# Nanobody mutations against the ribonuclease VapC

The target is the ribonuclease VapC from Synechococcales.

Target sequence: MSLPLALDTNVLVRLLTNDDPEQAERAAHLIDGSSACFVPITVTLELEWVLRGAYRLSPEVVIRAFEGLMAIPQVHLEHDDQVLNALEWHRHGLDFADSLHLARSEGCRALISFDRSLARCAAGLGLTPAVEEP

Starting nanobody (numbered sequentially, not by an antibody scheme): QVQLVESGGGLVQAGGSLRLSCAASGSISNIWVMGWYRQAPGKQRELVAVIYAGTQTVYADSVEGRSTISSDNAKNTVYLQLSSLKPEDTAVYYCNAFVFGTSGERPLRNYWGQGTQVTVSS

Here is the predicted structure of the unmutated complex.
Amino acid sequence: MSLPLALDTNVLVRLLTNDDPEQAERAAHLIDGSSACFVPITVTLELEWVLRGAYRLSPEVVIRAFEGLMAIPQVHLEHDDQVLNALEWHRHGLDFADSLHLARSEGCRALISFDRSLARCAAGLGLTPAVEEP
Amino acid sequence: QVQLVESGGGLVQAGGSLRLSCAASGSISNIWVMGWYRQAPGKQRELVAVIYAGTQTVYADSVEGRSTISSDNAKNTVYLQLSSLKPEDTAVYYCNAFVFGTSGERPLRNYWGQGTQVTVSS
Repeated sequence: MSLPLALDTNVLVRLLTNDDPEQAERAAHLIDGSSACFVPITVTLELEWVLRGAYRLSPEVVIRAFEGLMAIPQVHLEHDDQVLNALEWHRHGLDFADSLHLARSEGCRALISFDRSLARCAAGLGLTPAVEEP
Repeated sequence: QVQLVESGGGLVQAGGSLRLSCAASGSISNIWVMGWYRQAPGKQRELVAVIYAGTQTVYADSVEGRSTISSDNAKNTVYLQLSSLKPEDTAVYYCNAFVFGTSGERPLRNYWGQGTQVTVSS
């Protein structure tokens, strides 16, 4: 059984944006021909930031990009259940990075933040742990 | 499998307009990105305008404000309206569809049309 390939952010950006179709095709061929690809959670976080910031993709399109990526049988995102939760919270208006931070804070007493909007939104959605100011 | 056929190219005077069409055959529901790229003589192929997930349009800086991409999902067709055309817009324009999704074998594919020539004279 061969070890999985880890996918860096720039490989996923090429695949998802198709802004360089030759590189997108190379990424696609690699994934199609592999038994397993792994996406570290730090890459997941960076990918959303790049797609939103550099490519100006809307939250809805970014969420659909992750859904498509996660639907590829060979592709496995680190802590994918927490990523799915973060995507759902993002769909309801929370910033993706904040949502992923909160999802990764499972088991903590609280996520401490100065962001009152985050605290209000998380409380309104009944999310745990609670988001609290210092 | 998706096949793409472009039309609407031709010779046009600077300042003029053209509408390019690309008709896709096959399952358009698997298309993640669809749109237009162009290649001028001696240059690399570059993005012109694309639609992500059938909803969000993105334009290259060189054509922003002078172009509109749209789709007709019932006809599996995308359109590129180019206006205020300049000689530097002269190129072969290629329709592209990038497919990925959960269905079928080989879900990660780029499909290209044969290209349509746009020539802008001064």

All structures and changes in binding described here come from computation, not measurement.

## p.Tyr52Leu

Binder Tyr52, in CDR2, hydrogen-bonds to the backbone of target Thr17 and rests against Thr17, Leu57 and Val61. Replacing it with leucine makes predicted binding much weaker than in the parent, the best design so far, which here is the starting nanobody. Leucine retains Thr17 and Leu57 but loses the hydrogen bond and Val61, probably too much to give up in this parent.

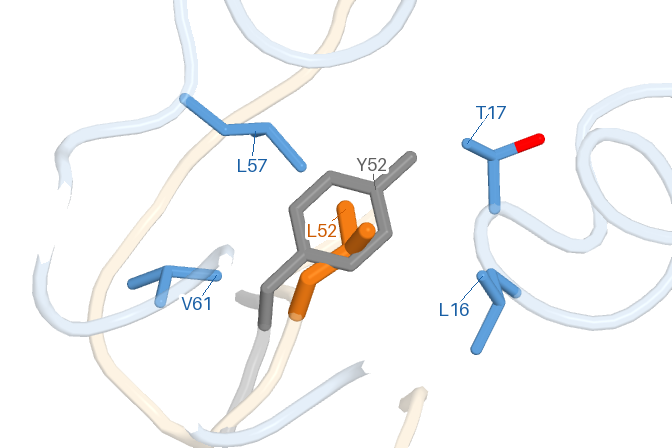
Close-up of p.Tyr52Leu, with the old side chain in gray, the new one in orange and target Leu16, Thr17, Leu57 and Val61 in blue. In every panel, a dashed line is a polar contact in that particular model; only those that persist from model to model count as bonds in the text.

## p.Leu108Gln

Binder Leu108, in CDR3, lies against target Ala28, Ile31 and Ile72. The glutamine form is predicted to perform worse than the parent. Glutamine only grazes target Ala28, Asp32 and Ile72, apparently surrendering hydrophobic contact without earning a polar bond in return.

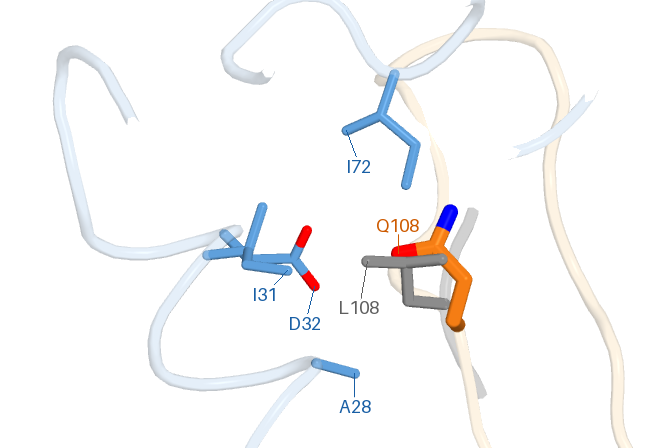
The p.Leu108Gln site with target Ala28, Ile31, Asp32 and Ile72.

## p.Trp32Glu

Binder Trp32, in CDR1, hydrogen-bonds to the backbone of target Leu16 and covers Val61, Arg64 and Ala65 on a target helix. With glutamate here, the binder is expected to bind far less tightly. A salt bridge to target Arg64 replaces the old contacts, and seems poor compensation for the indole's broad surface and hydrogen-bond donor.

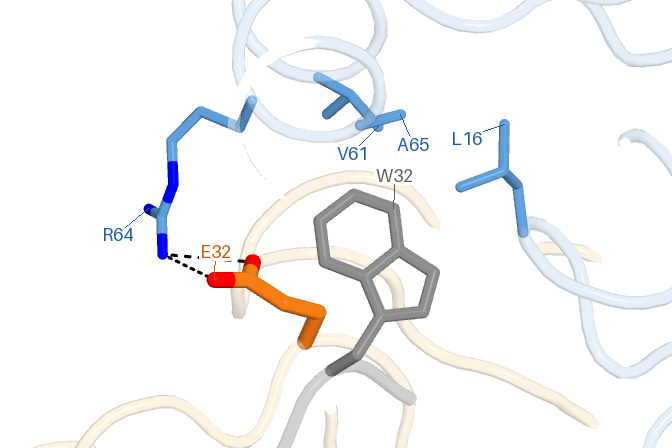
The p.Trp32Glu site with target Leu16, Val61, Arg64 and Ala65.

## p.Tyr52Lys

This mutation puts lysine where binder Tyr52 meets target Thr17, Leu57 and Val61. The mutant is predicted to bind much more loosely. No reliable bound arrangement emerges, so its contacts are unknown, but a charge is plausibly unwelcome on this largely nonpolar patch.

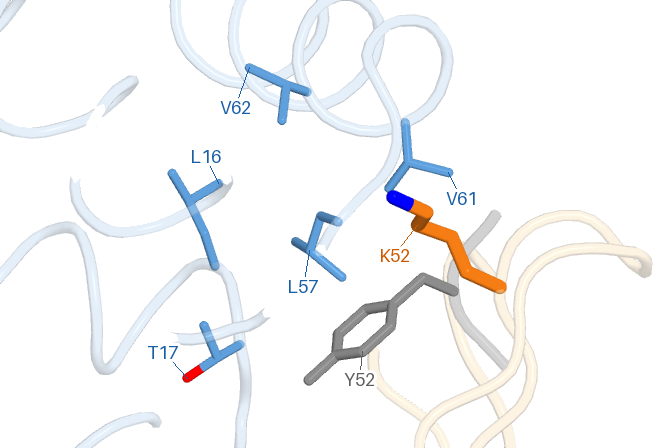
The p.Tyr52Lys mutant laid onto the parent's pose, with target Leu16, Thr17, Leu57, Val61 and Val62.

## p.Phe100His

Binder Phe100, in CDR3, sits against target Leu16 and Gly68. Changing it to histidine makes predicted binding much weaker. Histidine keeps those contacts and adds target Ala65, so lost contact at this position does not explain the result. Its polar ring may be costly to bury here.

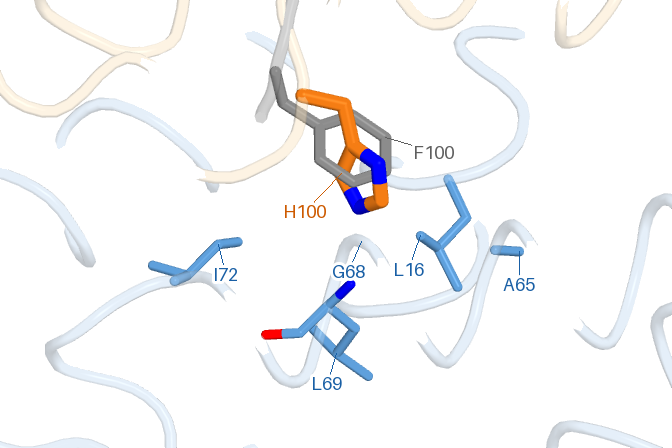
The p.Phe100His site with target Leu16, Ala65, Gly68, Leu69 and Ile72.

## p.Gln56Asp and p.Leu108Arg

Binder Gln56, in CDR2, hydrogen-bonds to the backbone of target Arg56 and Ser58 and to the Ser58 side chain, and touches Leu57 and Val61. Binder Leu108 meets target Ala28, Ile31 and Ile72. The form with aspartate at 56 and arginine at 108 is predicted to perform worse than the parent.

Asp56 holds target Ser58 and Val61 but lets go of Arg56 and Leu57, while Arg108 merely brushes target Glu25. Binder Ala53 also loses target Arg64. Either mutation could be responsible.

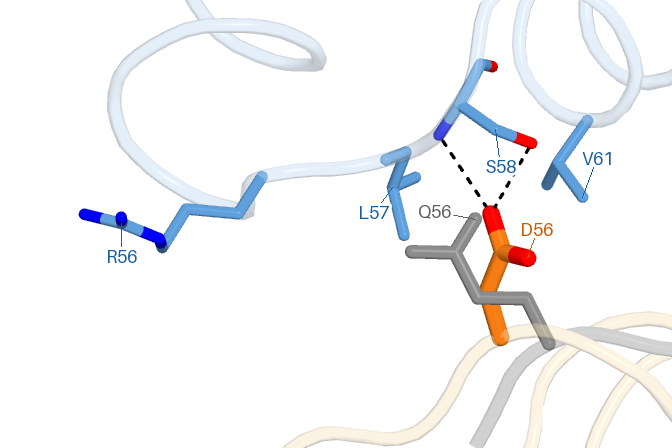
The p.Gln56Asp site with target Arg56, Leu57, Ser58 and Val61.

## p.Gln56Asn and p.Arg109Leu

Asparagine replaces binder Gln56, beside the target's Leu57–Ser58 loop, and leucine replaces binder Arg109, a CDR3 residue in slight contact with target Glu25. With both, the binder is expected to bind less tightly. Asn56 preserves the glutamine's contacts, Leu109 finds no lasting partner, and binder Leu108 shifts from target Ala28 and Ile31 to Leu15. A disturbed CDR3 may contribute, but the mutations' effects cannot be separated.

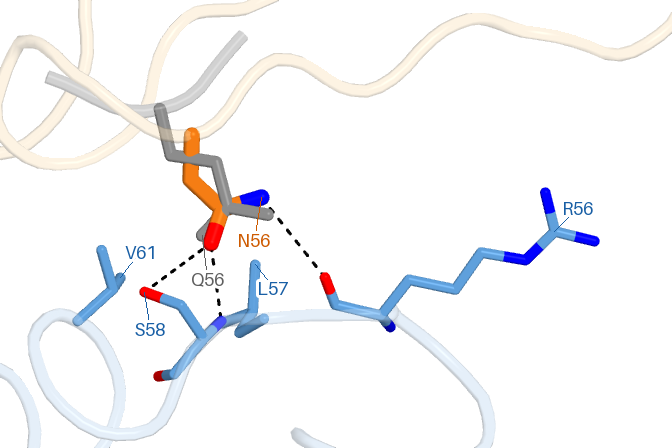
The p.Gln56Asn site with target Arg56, Leu57, Ser58 and Val61.

## p.Phe100Ala

Alanine replaces binder Phe100, whose ring meets target Leu16 and Gly68. This mutant is predicted to bind much more loosely. The methyl group makes no sustained contact with the target. Together with the histidine mutant, this suggests that the site needs both bulk and hydrophobicity.

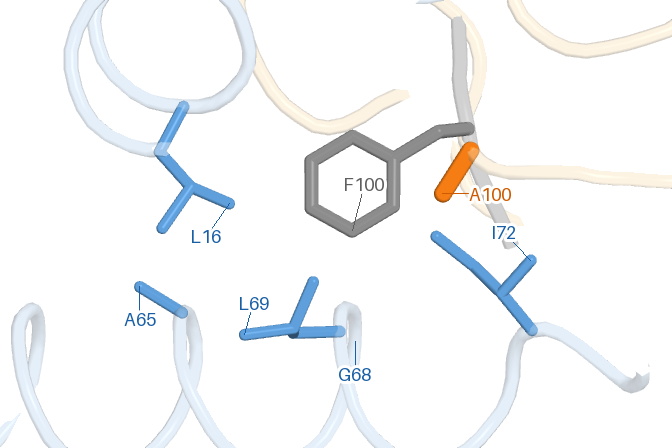
The p.Phe100Ala site with target Leu16, Ala65, Gly68, Leu69 and Ile72.

## p.Thr55Arg

Binder Thr55, in CDR2, only skims target Val61 and Arg64. Substituting arginine makes predicted binding weaker. The new side chain forms a salt bridge with target Glu60 but also approaches target Arg64, and repulsion between the like charges may outweigh the gain.

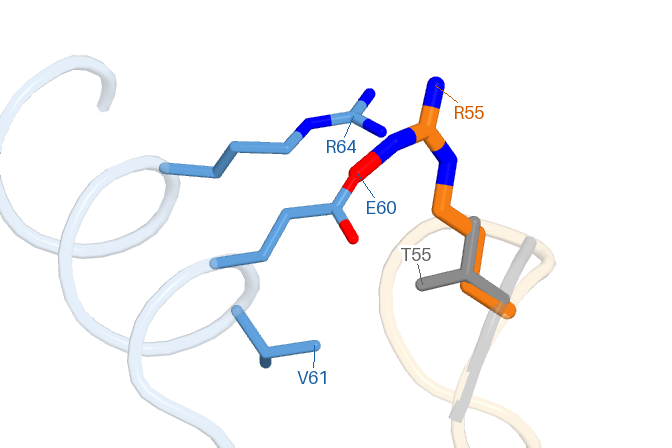
The p.Thr55Arg site with target Glu60, Val61 and Arg64.

## p.Trp32Met and p.Gln56Met

Methionine replaces both binder Trp32, which spans target Leu16, Val61, Arg64 and Ala65, and binder Gln56, which bonds to target Arg56 and Ser58. This form is predicted to perform far worse than the parent. Its placement on the target is too uncertain to read contacts from. Methionine probably cannot replace the lost hydrogen bonds, though each mutation's share is unknown.

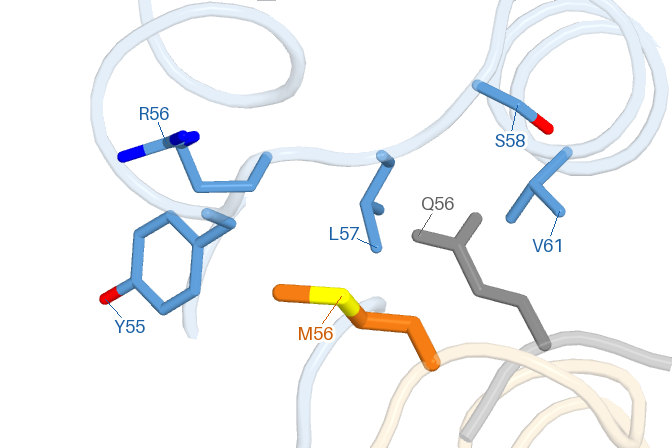
The p.Gln56Met site with target Tyr55, Arg56, Leu57, Ser58 and Val61.

## p.Phe98Trp

Binder Phe98, in CDR3, contacts target Leu15 and Asn18. With tryptophan here, the binder is expected to bind more tightly. The indole keeps those contacts, reaches target Ala24 and hydrogen-bonds to the backbone of Leu15. An NH donor on the aromatic ring, which phenylalanine lacks, is the likely advantage. This mutant becomes the parent.

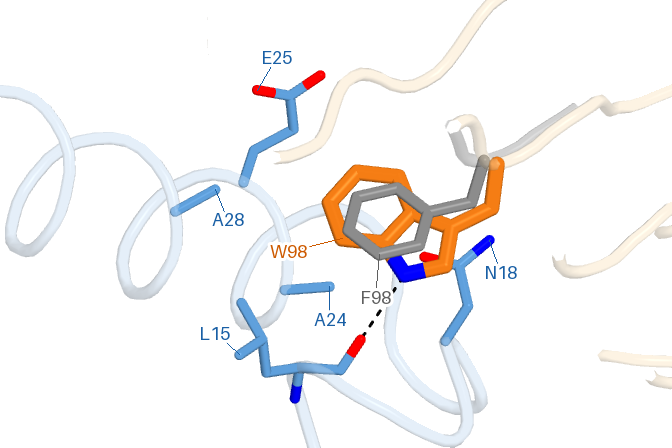
The p.Phe98Trp site with target Leu15, Asn18, Ala24, Glu25 and Ala28.

## p.Gln56Asn and p.Trp98Phe

Binder Gln56, bonded to target Arg56 and Ser58, becomes asparagine, and binder Trp98, bonded to target Leu15, returns to phenylalanine. The mutant is predicted to bind much more loosely than the parent. Phe98 still touches target Leu15, Asn18 and Ala24 but cannot make the hydrogen bond, and Asn56 loses its bond to target Arg56. Undoing the previous gain probably explains part of the drop.

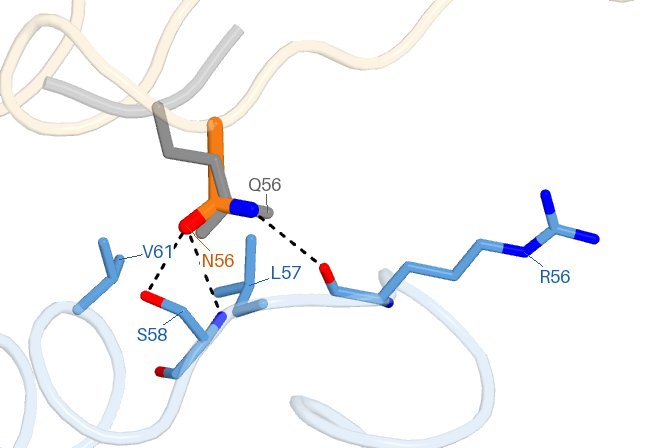
The p.Gln56Asn site with target Arg56, Leu57, Ser58 and Val61.

## p.Gln56Ser

Serine replaces binder Gln56, which bonds to target Arg56 and Ser58 and lies along Leu57 and Val61. The mutation makes predicted binding much weaker. Serine touches only Leu57 and appears too short to hydrogen-bond to the loop. Binder Leu47 and Tyr52 also lose target Asp19 and Val61, respectively.

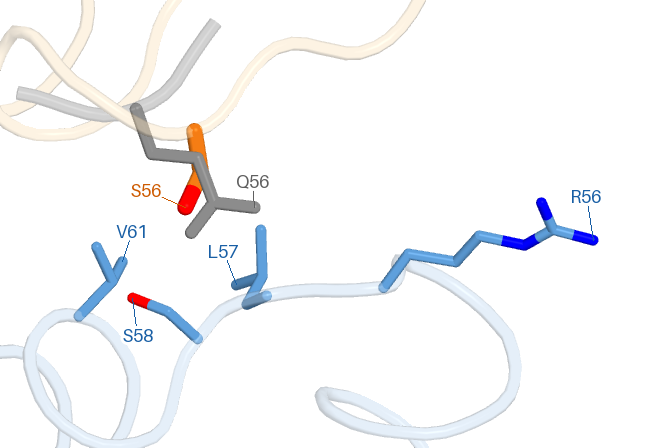
The p.Gln56Ser site with target Arg56, Leu57, Ser58 and Val61.

## p.Trp98His

Binder Trp98 bonds to the backbone of target Leu15 and lies against Leu15, Asn18 and Ala24. The histidine form is predicted to perform on a par with the parent. Histidine rests only against Asn18 but preserves the hydrogen bond, suggesting that the donor matters more than ring size. The parent keeps Trp98.

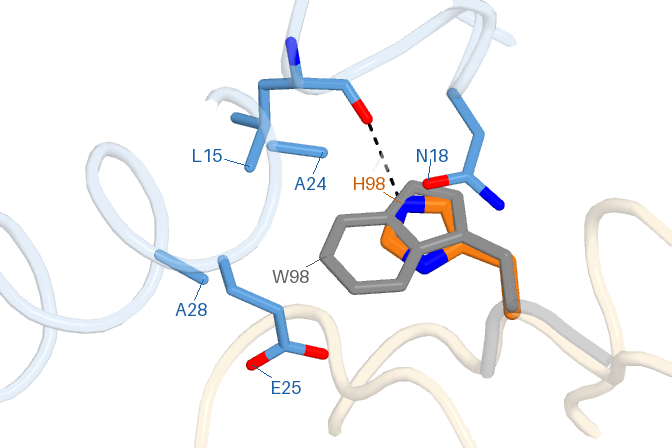
The p.Trp98His site with target Leu15, Asn18, Ala24, Glu25 and Ala28.

## p.Gln56Asp and p.Leu108Arg with Trp98

This pair is now made in the Trp98 parent, where binder Gln56 still bonds to target Arg56 and Ser58, and binder Leu108 contacts target Leu15. With both mutations, the binder is expected to bind more tightly.

Asp56 holds target Ser58 and Val61 as it did earlier, but Arg108 now forms a salt bridge with target Asp32 and lies against Ile72. Only residue 98 distinguishes this from the earlier attempt, so Trp98 may position CDR3 to allow the bridge. Neither mutation is tested alone, and both are carried forward.

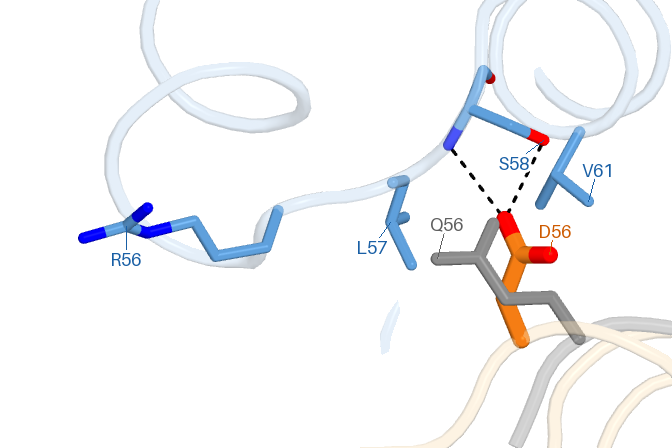
The p.Gln56Asp site with target Arg56, Leu57, Ser58 and Val61.

## p.Tyr52Leu with Asp56, Trp98 and Arg108

In the current parent, binder Tyr52 bonds to the backbone of target Thr17 and touches Thr17 and Leu57, but no longer Val61. The leucine mutant is predicted to bind more tightly.

Leucine gives up the hydrogen bond but reaches Thr17, Leu57 and Val61, while binder Val33 gains target Asn18 and binder Val58 gains target Tyr55. The mutation that lost Val61 in the starting design now restores it, perhaps because Asp56 lets CDR2 settle differently. Leu52 is carried forward.

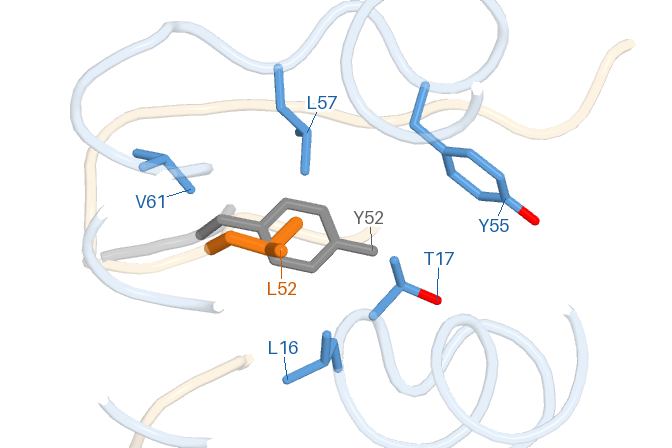
The p.Tyr52Leu site with target Leu16, Thr17, Tyr55, Leu57 and Val61.

## p.Trp32Phe

Binder Trp32 still bonds to the backbone of target Leu16 and covers Val61, Arg64 and Ala65. Changing it to phenylalanine makes predicted binding weaker. Only the Ala65 contact survives, so an aromatic ring seems insufficient without the indole's reach and NH group.

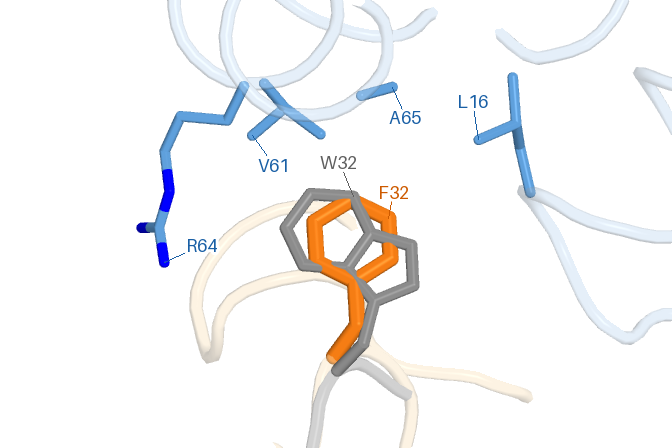
The p.Trp32Phe site with target Leu16, Val61, Arg64 and Ala65.

## p.Val58Ile

Binder Val58, in CDR2, touches target Tyr55. The isoleucine form is predicted to perform about as well as the parent. It additionally reaches target Thr17 and Leu57, while binder Asn110 loses its packing against target Pro21. The extra contact brings no clear benefit, and Val58 stays.

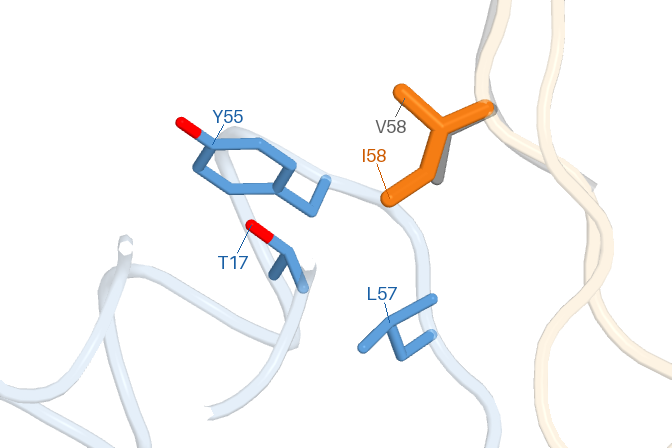
The p.Val58Ile site with target Thr17, Tyr55 and Leu57.

## The best design

The best design carries p.Tyr52Leu, p.Gln56Asp, p.Phe98Trp and p.Leu108Arg. It is predicted to bind far better than the starting nanobody, and its interface is modelled with confidence.

Final sequence: QVQLVESGGGLVQAGGSLRLSCAASGSISNIWVMGWYRQAPGKQRELVAVILAGTDTVYADSVEGRSTISSDNAKNTVYLQLSSLKPEDTAVYYCNAWVFGTSGERPRRNYWGQGTQVTVSS

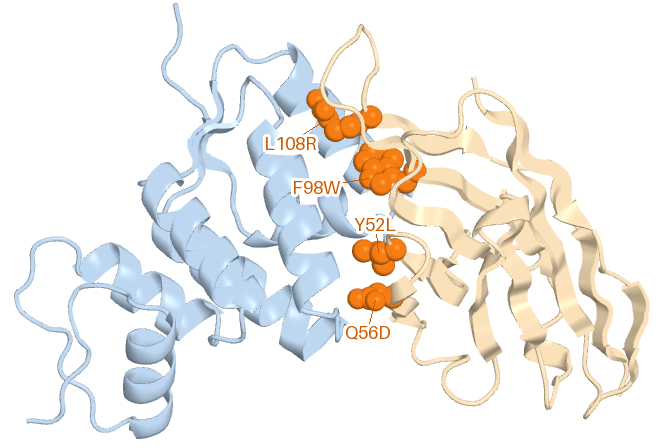
The whole final complex, with the target in pale blue, the binder in pale orange and the side chains that differ from the start as orange spheres.

## What the target wants from a binder

The predictions favor rings that donate hydrogen bonds to the target's backbone: tryptophan at binder position 32 for target Leu16, and tryptophan or histidine at 98 for target Leu15. Binder position 100 wants a large hydrophobic group, here phenylalanine, against target Leu15, Leu16, Gly68 and Ile72.

In CDR2, they favor an uncharged residue at 52 that covers target Thr17, Leu57 and Val61, and a polar one at 56 that reaches target Ser58. Valine and isoleucine serve equally at 58. Binder Asp56 and Arg108, the latter bridging to target Asp32, are favored as a pair once Trp98 is present, and Leu52 only after all three. A mutation rejected in one parent can therefore be worth retesting in another.

Binder Tyr37, Asn96 and Asn110 hydrogen-bond to target Asn18, and binder Leu47 and Trp112 touch target Asp19 and Pro21, respectively, but none is tested by mutation.

The predictions disfavor replacing binder Trp32, shrinking Phe100 or making it polar, and placing lysine at 52, arginine at 55, serine at 56 or glutamine at 108. A new salt bridge is not enough when it costs broad nonpolar contact or brings like charges together.